The target is the TIR domain-containing protein from rosids, possibly a single domain of it: MEAIKDSAATIAVISRRYADSRWCLEELARVVEYRKLLLPVFYQVDPSHVRKQKGPFEQDFLNLEERFGVEKVARWRRAMEKAGGISGWDSRIWE

Starting nanobody (VHH), numbered sequentially along the chain: QVKLQESGGGLVQPGGSLRLSCASSVPISNLIVIGWYRQAPGKQRELVAGIILKTRIHYADSVKGRFTISRDDAKNTVFLQMNSLTTEDTAVYYCNAVDDEGGEFHEYWGQGTQVTVSS

This is the structural model for those sequences.
Amino acid sequence: MEAIKDSAATIAVISRRYADSRWCLEELARVVEYRKLLLPVFYQVDPSHVRKQKGPFEQDFLNLEERFGVEKVARWRRAMEKAGGISGWDSRIWE
Amino acid sequence: QVKLQESGGGLVQPGGSLRLSCASSVPISNLIVIGWYRQAPGKQRELVAGIILKTRIHYADSVKGRFTISRDDAKNTVFLQMNSLTTEDTAVYYCNAVDDEGGEFHEYWGQGTQVTVSS
């Protein structure tokens, strides 16, 4: 997932596989930290699972913590928490 | 692979209008997101307008009321009608899309089309 761009505002498509690799999470963290406008599209995921890193993301974050350490991953968890709390577009409601 | 081809850019006086086109090699209905970004010299690329989840339209605050995004599904084309242009709208305009291939999302960019607003 590479919908996050180095821009003043960006659309992020967040799917169940969003946390498979650190690259999507790193880009998301930059958007949040630079206080850029983030417009999330929750594609076939529950925004509360994004916000809490549960459901399809739970094992991915445990794996990341084992690989990179809890403190490094905490930055990515905070980014997901922020993204999941933004009023965006939820594909489950759309369809 | 999705291919995106922009057209319609050019030089226009302040207060003028332009219509940009983005032709897609696939039906627009195959795309989760399709829309327009712009990048002015020395600035970061910014979202201008988008069609999200096939039917939802979003505009940046700076262009609301002046720009209209639309589509022609028969032509696989998305348009950006830009009215009441100012020098602040001068930028390269890029078409961007995200497709859905069974849970794998791929992002595509066009080459960009220059819009210059100058008296």
């Amino acid at each position: 997932m590479e919908a996050i761009k180095d821009s003043a505002a960006t659309i992020a498509v967040i799917s169940r596989r969003y946390a498979d690799s650190r690259w999507c999470l790193e880009e998301l963290a930059r958007v949040v930290e630079y206080r850029k406008l983030l417009l999330p599209v929750f594609y076939q995921v529950d925004p509360s699972h994004v916000r809490k890193q549960k459901g399809p993301f739970e094992q991915d974050f445990l794996n990341l913590e084992e690989r990179f350490g809890v403190e490094k991953v905490a930055r990515w968890r905070r980014a997901m928490e922020k993204a999941g709390g933004i009023s965006g577009w939820d594909s489950r409601i759309w369809e | 692979q999705v291919k995106l081809q922009e057209s319609g850019g050019g030089l226009v006086q302040p207060g003028g209008s332009l219509r940009l086109s983005c032709a897609s090699s696939v039906p627009i209905s195959n795309l989760i997101v399709i829309g327009w970004y712009r990048q002015a010299p020395g600035k970061q690329r910014e979202l201008v307008a988008g069609i999200i989840l096939k039917t939802r339209i979003h505009y940046a605050d700076s262009v609301k009321g002046r720009f209209t995004i639309s589509r022609d599904d028969a032509k696989n084309t998305v348009f950006l009608q830009m009215n009441s242009l100012t020098t602040e709208d001068t930028a390269v305009y890029y078409c961007n899309a995200v497709d859905d291939e069974g849970g794998e999302f791929h992002e595509y960019w066009g080459q960009g089309t220059q819009v210059t607003v100058s008296s």

All structures and effects on binding are a prediction model's presumably reasonable estimates, and none has been measured.

The first mutant is K54W/T55I/F105I. In the starting binder, K54 and T55 of CDR2 make no consistent contact with the target, while F105 of CDR3 rests against target V13, S15 and Y43. The combination is predicted to improve binding and becomes the working design. W54 reaches target Y43 and W94, I55 grazes W94, and I105 keeps the partners of F105, although binder L53 loses contact with Y43. Added hydrophobic surface in CDR2 may help, but no single edit can be credited.

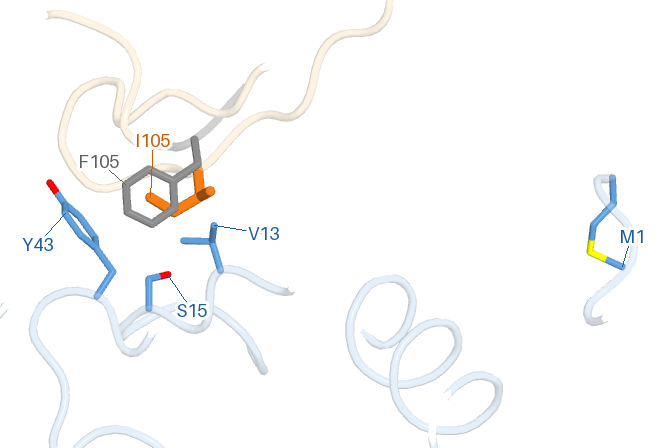
F105I with target M1, V13, S15 and Y43; in close-ups the old side chain is gray, the new one orange and target residues blue. Only one of the repeated predictions is pictured each time, with dashes for its possible hydrogen bonds; a bond that most other predictions lack is treated as absent in the text.

I52T/H58Y changes two CDR2 residues: I52 lies against target I11, V41 and W89, and H58 against L39 and W89. Predicted affinity decreases, and the working design is kept. The model cannot place this mutant reliably, so its contacts are unknown. A small, polar threonine may be a poor match for the hydrophobic partners of I52.

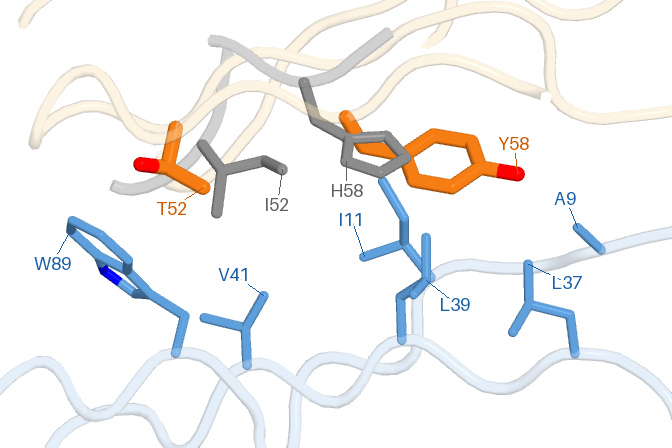
H58Y and I52T with target A9, I11, L37, L39, V41 and W89.

H58Y/E104D pairs the same replacement of H58, beside target L39 and W89, with a shortening of CDR3 E104, which forms a salt bridge to target R17. This mutant is superior by the score, and both edits are carried forward. Y58 keeps the same partners and D104 keeps the salt bridge. In the framework, E46 now meets target A8, and a backbone hydrogen bond from L47 to target A9 replaces one from R45 to target A8. Tyrosine may cover the hydrophobic patch better, though its effect is not isolated. The result points to I52T as the likelier liability in the previous mutant.

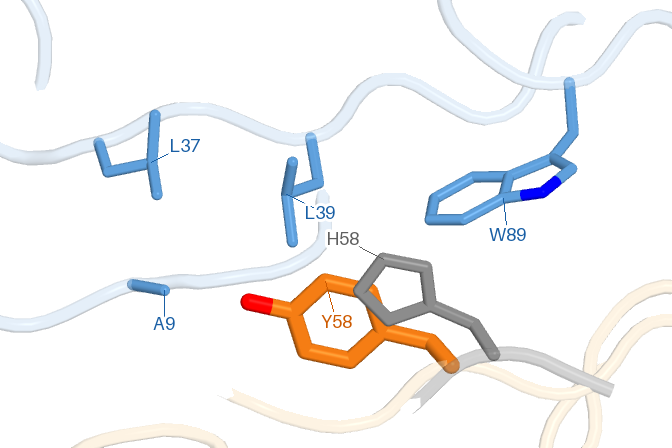
H58Y with target A9, L37, L39 and W89.

I52T/V98I alters the isoleucine facing target I11, V41 and W89, together with a CDR3 valine that contacts target V13. By the model, the mutant is far less likely to bind. No dependable arrangement of the complex emerges. Lost hydrophobic contact at position 52 is again plausible, and extra bulk at 98 may add to the cost.

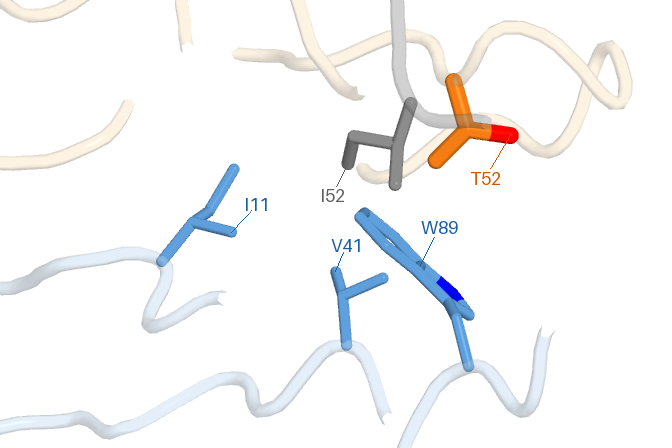
I52T with target I11, V41 and W89.

I32L exchanges a CDR1 residue resting on target Y43 for its isomer. The edit is predicted to impair binding and is dropped. L32 still meets Y43, so the contacts do not explain the loss; the β-branched shape of isoleucine may simply fit better.

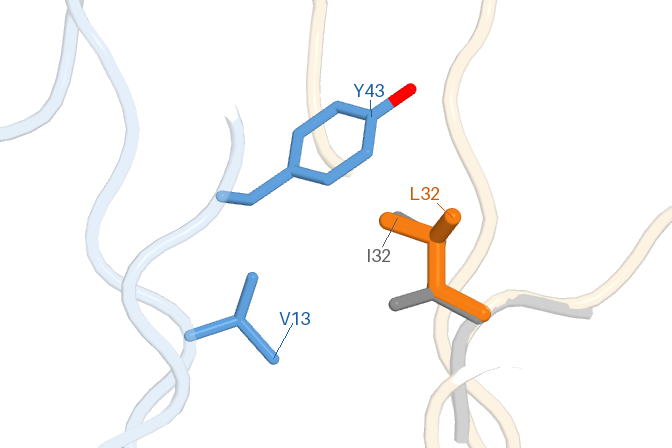
I32L with target V13 and Y43.

D100N/I105W lies in CDR3, where D100 both leans on and hydrogen-bonds to target Y43, and I105 contacts target V13, S15 and Y43. Predicted affinity decreases sharply. The binder's placement becomes uncertain. Neutral asparagine may accept the tyrosine's hydrogen bond less well, or tryptophan may be too large for the site.

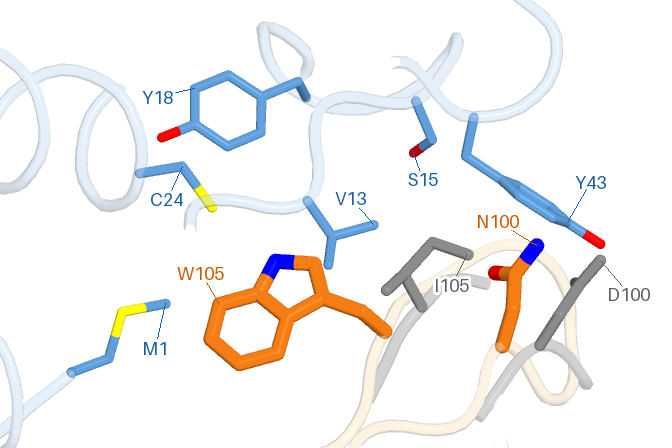
I105W and D100N with target M1, V13, S15, Y18, C24 and Y43.

I52Y/D100S replaces the isoleucine against target I11, V41 and W89 and the aspartate bonded to target Y43. The mutant is far inferior by the score, with no trustworthy binding geometry. Tyrosine could crowd the hydrophobic site, and serine could be too short to reach Y43, but the two effects cannot be separated.

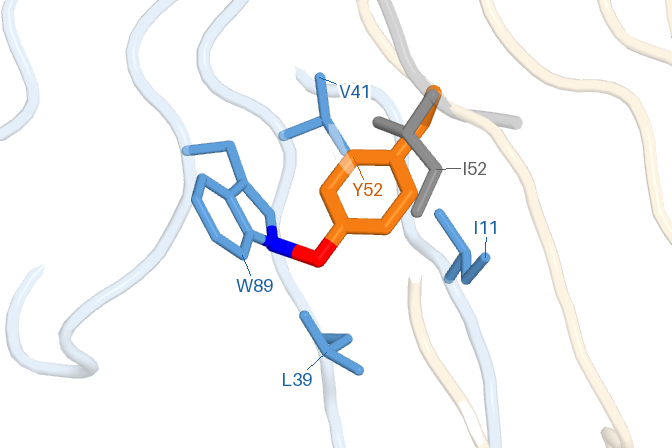
I52Y with target I11, L39, V41 and W89.

R56L/D104W/I105L involves CDR2 R56, which lies along target W89, the salt bridge from D104 to target R17, and the contact of I105 with target V13, S15 and Y43. By the model, the mutant is less likely to bind. L56 touches target W89 and W94, L105 keeps the same partners, and W104 rests against R17 without pairing its charge. The lost salt bridge is a plausible cause, though either leucine could contribute.

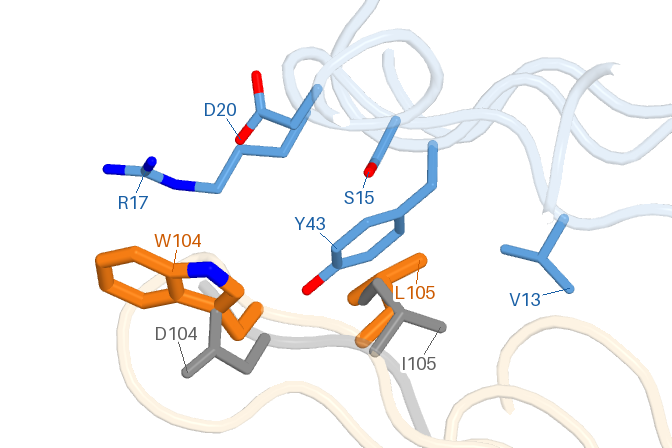
I105L and D104W with target V13, S15, R17, D20 and Y43.

R56G removes the binder side chain lying along target W89. Predicted affinity decreases. G56 only brushes W89, and binder I32 gains contact with target V13. The framework loses the hydrogen bonds from Y37 to target I11 and from L47 to target A9, along with the contact of E46 with target A8. The long arginine side chain probably helps cover W89, and glycine may also loosen CDR2.

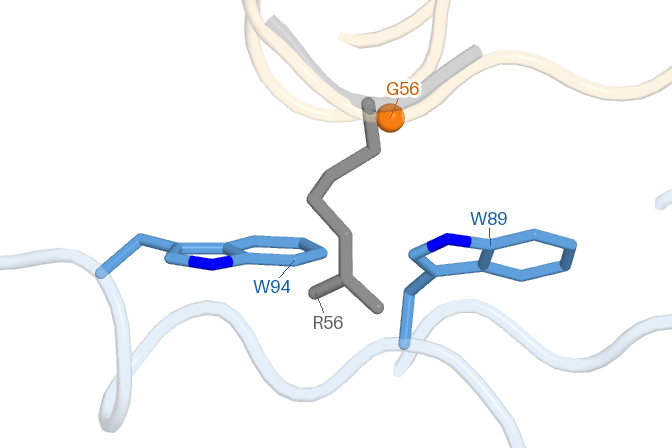
R56G with target W89 and W94.

I32F/L53F/D100S spans all three CDRs. I32 and D100 both engage target Y43, while L53 sits against target V41, W89 and S91. The edits are predicted to impair binding severely, and the model settles on no reliable complex. Either phenylalanine might overfill its site, and serine might forfeit the hydrogen bond to Y43.

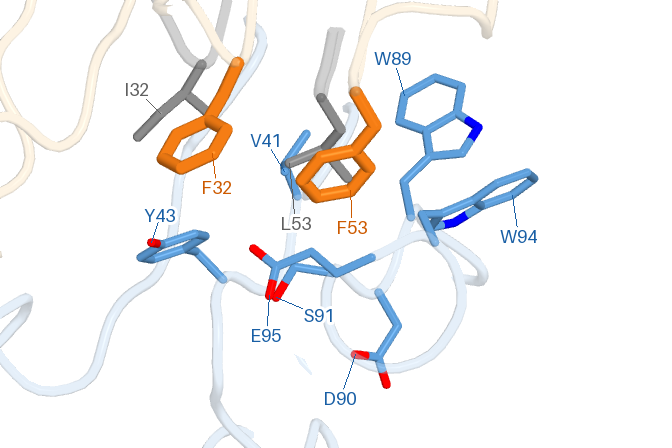
L53F and I32F with target V41, Y43, W89, D90, S91, W94 and E95.

I52P changes only the residue that contacts target I11, V41 and W89. By the model, this mutant is much less likely to bind. P52 retains W89 but loses I11 and V41, while new contacts appear between binder I32 and target V13 and between binder Q44 and target S7. This supports a need for aliphatic reach at position 52, although proline may also distort the backbone.

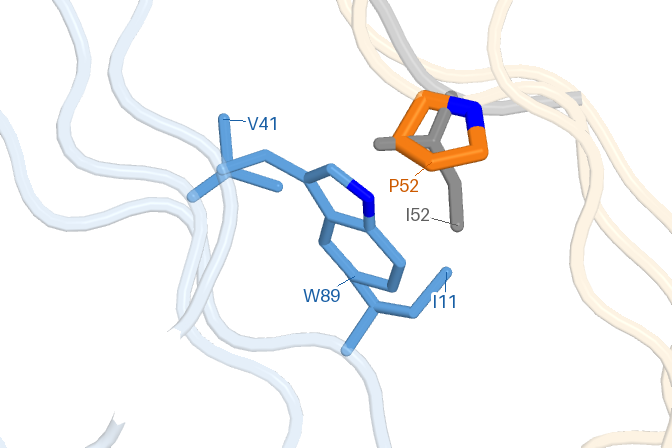
I52P with target I11, V41 and W89.

V98S puts a small polar residue in place of the CDR3 valine against target V13. Predicted affinity increases, and the edit joins the working design. S98 makes only glancing contact with V13, so added contact does not account for the gain. A smaller side chain may relieve crowding or let CDR3 settle more favorably.

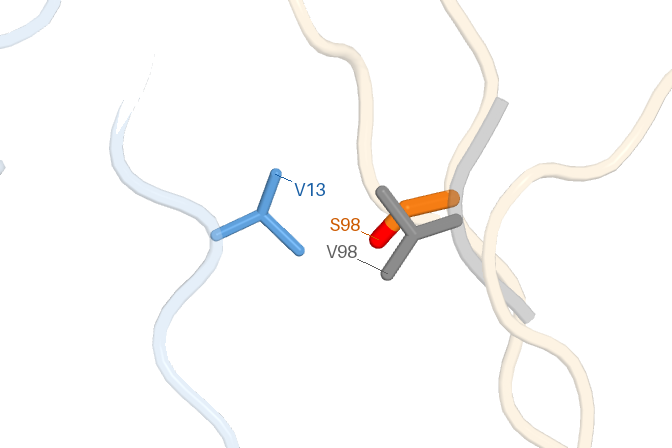
V98S with target V13.

I32P/D100S/G103L alters two binder residues that engage target Y43, plus CDR3 G103, which skims target S15 and R17. The mutant is far inferior by the score. Its position on the target is too uncertain to assign contacts. Disruption around Y43 is a reasonable guess, but adding a proline and removing a glycine could also reshape the loops.

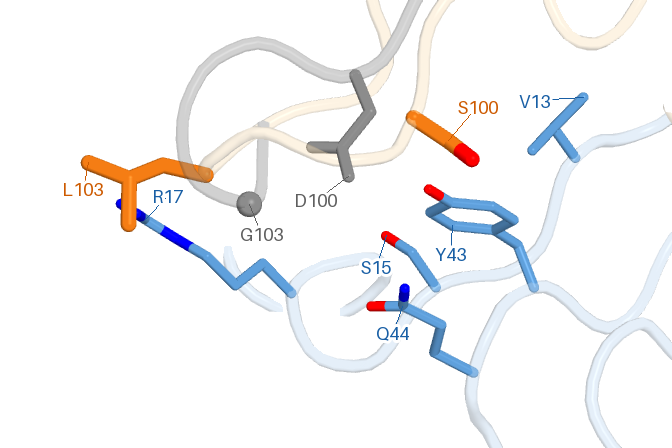
G103L and D100S, overlaid on the working design's pose, with target V13, S15, R17, Y43 and Q44.

I32A trims the CDR1 side chain on target Y43 to a methyl group. Predicted affinity decreases steeply, and no well-defined complex is obtained. Alanine is probably too short to support the tyrosine ring. Together with I32L, this suggests that both size and shape matter here.

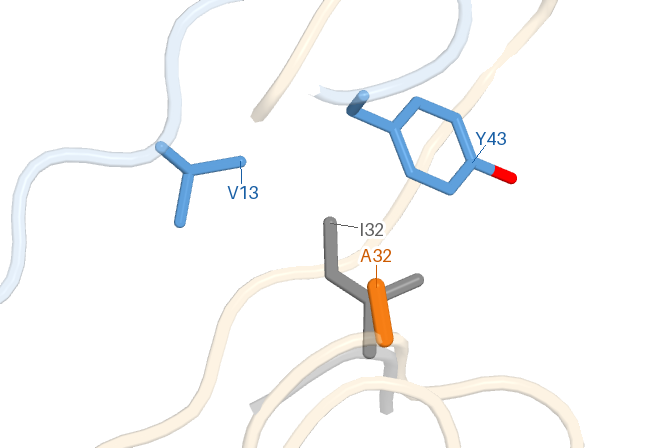
I32A with target V13 and Y43.

W54G/S98I/G102N changes three binder residues that now touch the target only lightly, at Y43, V13 and R17, respectively. The combination is predicted to impair binding. G54 has no lasting contact, I98 presses against V13, and N102 stays at the edge of R17. Binder I32 and V33 gain contacts with target V13 and I11, respectively, but binder Y37 loses its packing against target T10 and its hydrogen bond to the I11 backbone. Bulk at 98 may shift the binder, consistent with V98S, though the other edits may matter too.

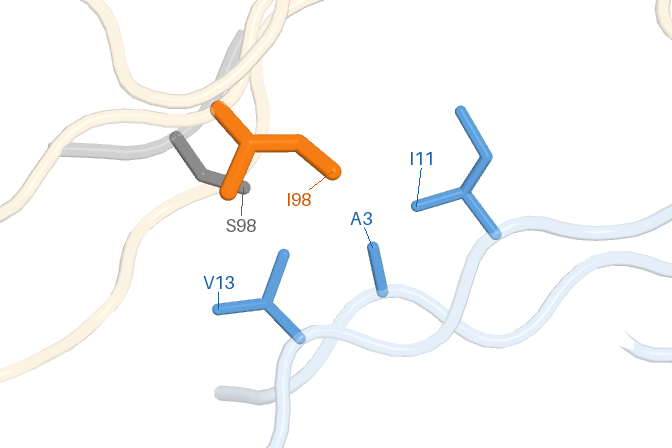
S98I with target A3, I11 and V13.

R56G is tried again in the working design that carries S98, where R56 contacts both target W89 and W94. By the model, the mutant is less likely to bind and is set aside. G56 hardly reaches W89, and binder Y58 loses that residue too, while binder I32 and V33 gain contact with target V13. The wider changes differ between the two R56G mutants, so reduced coverage of W89 is a likely shared cause.

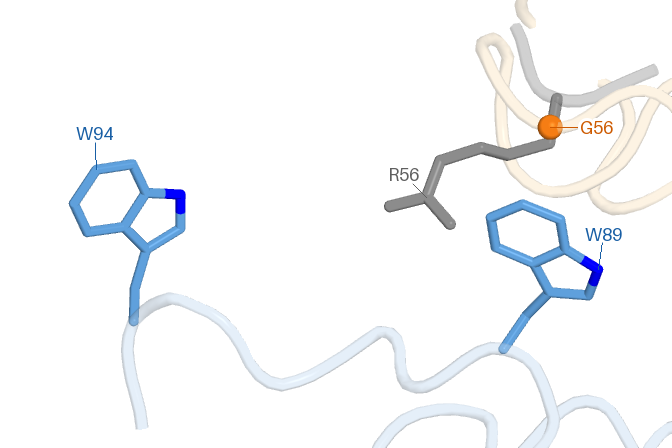
R56G with target W89 and W94.

The best design overall carries K54W/T55I/H58Y/V98S/E104D/F105I. By the model, it is far more likely to bind than the starting nanobody, and its interface is predicted with moderate confidence.

Its sequence is: QVKLQESGGGLVQPGGSLRLSCASSVPISNLIVIGWYRQAPGKQRELVAGIILWIRIYYADSVKGRFTISRDDAKNTVFLQMNSLTTEDTAVYYCNASDDEGGDIHEYWGQGTQVTVSS

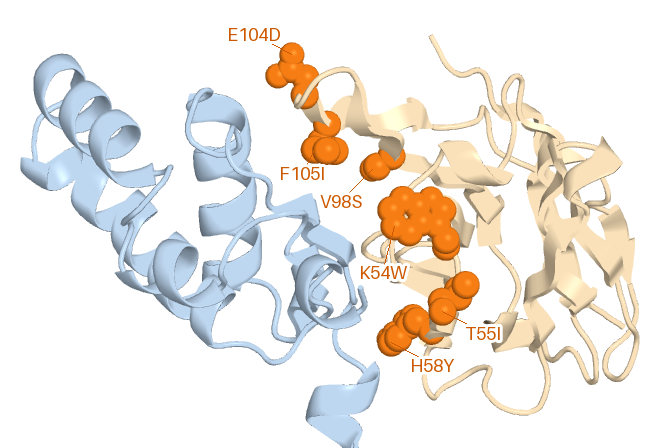
The whole final complex, with the target pale blue, the binder pale orange and side chains that differ from the start as orange spheres.

The predictions favor a binder that covers the target's hydrophobic strand residues and nearby aromatics with closely fitting side chains. Single edits support isoleucine at 32 against target Y43, isoleucine at 52 against target I11, V41 and W89, a long side chain such as arginine at 56 over target W89, and serine over valine at 98 beside target V13.

With less direct evidence, they favor binder L53 and Y58 around target W89, I55 at target W94, and I105 against target V13, S15 and Y43. W54 arrives in a favorable combination but ends with little contact. The favored polar contacts are binder D100 with target Y43, an acidic residue at 104 opposite target R17, and framework hydrogen bonds from Y37 and L47 to target A9 through I11.

The predictions disfavor leucine or alanine at 32, proline at 52 and glycine at 56. They also caution against threonine or tyrosine at 52, isoleucine at 98, replacing D100, and new aromatic bulk at 32, 53, 104 or 105, although these changes appear only alongside other edits.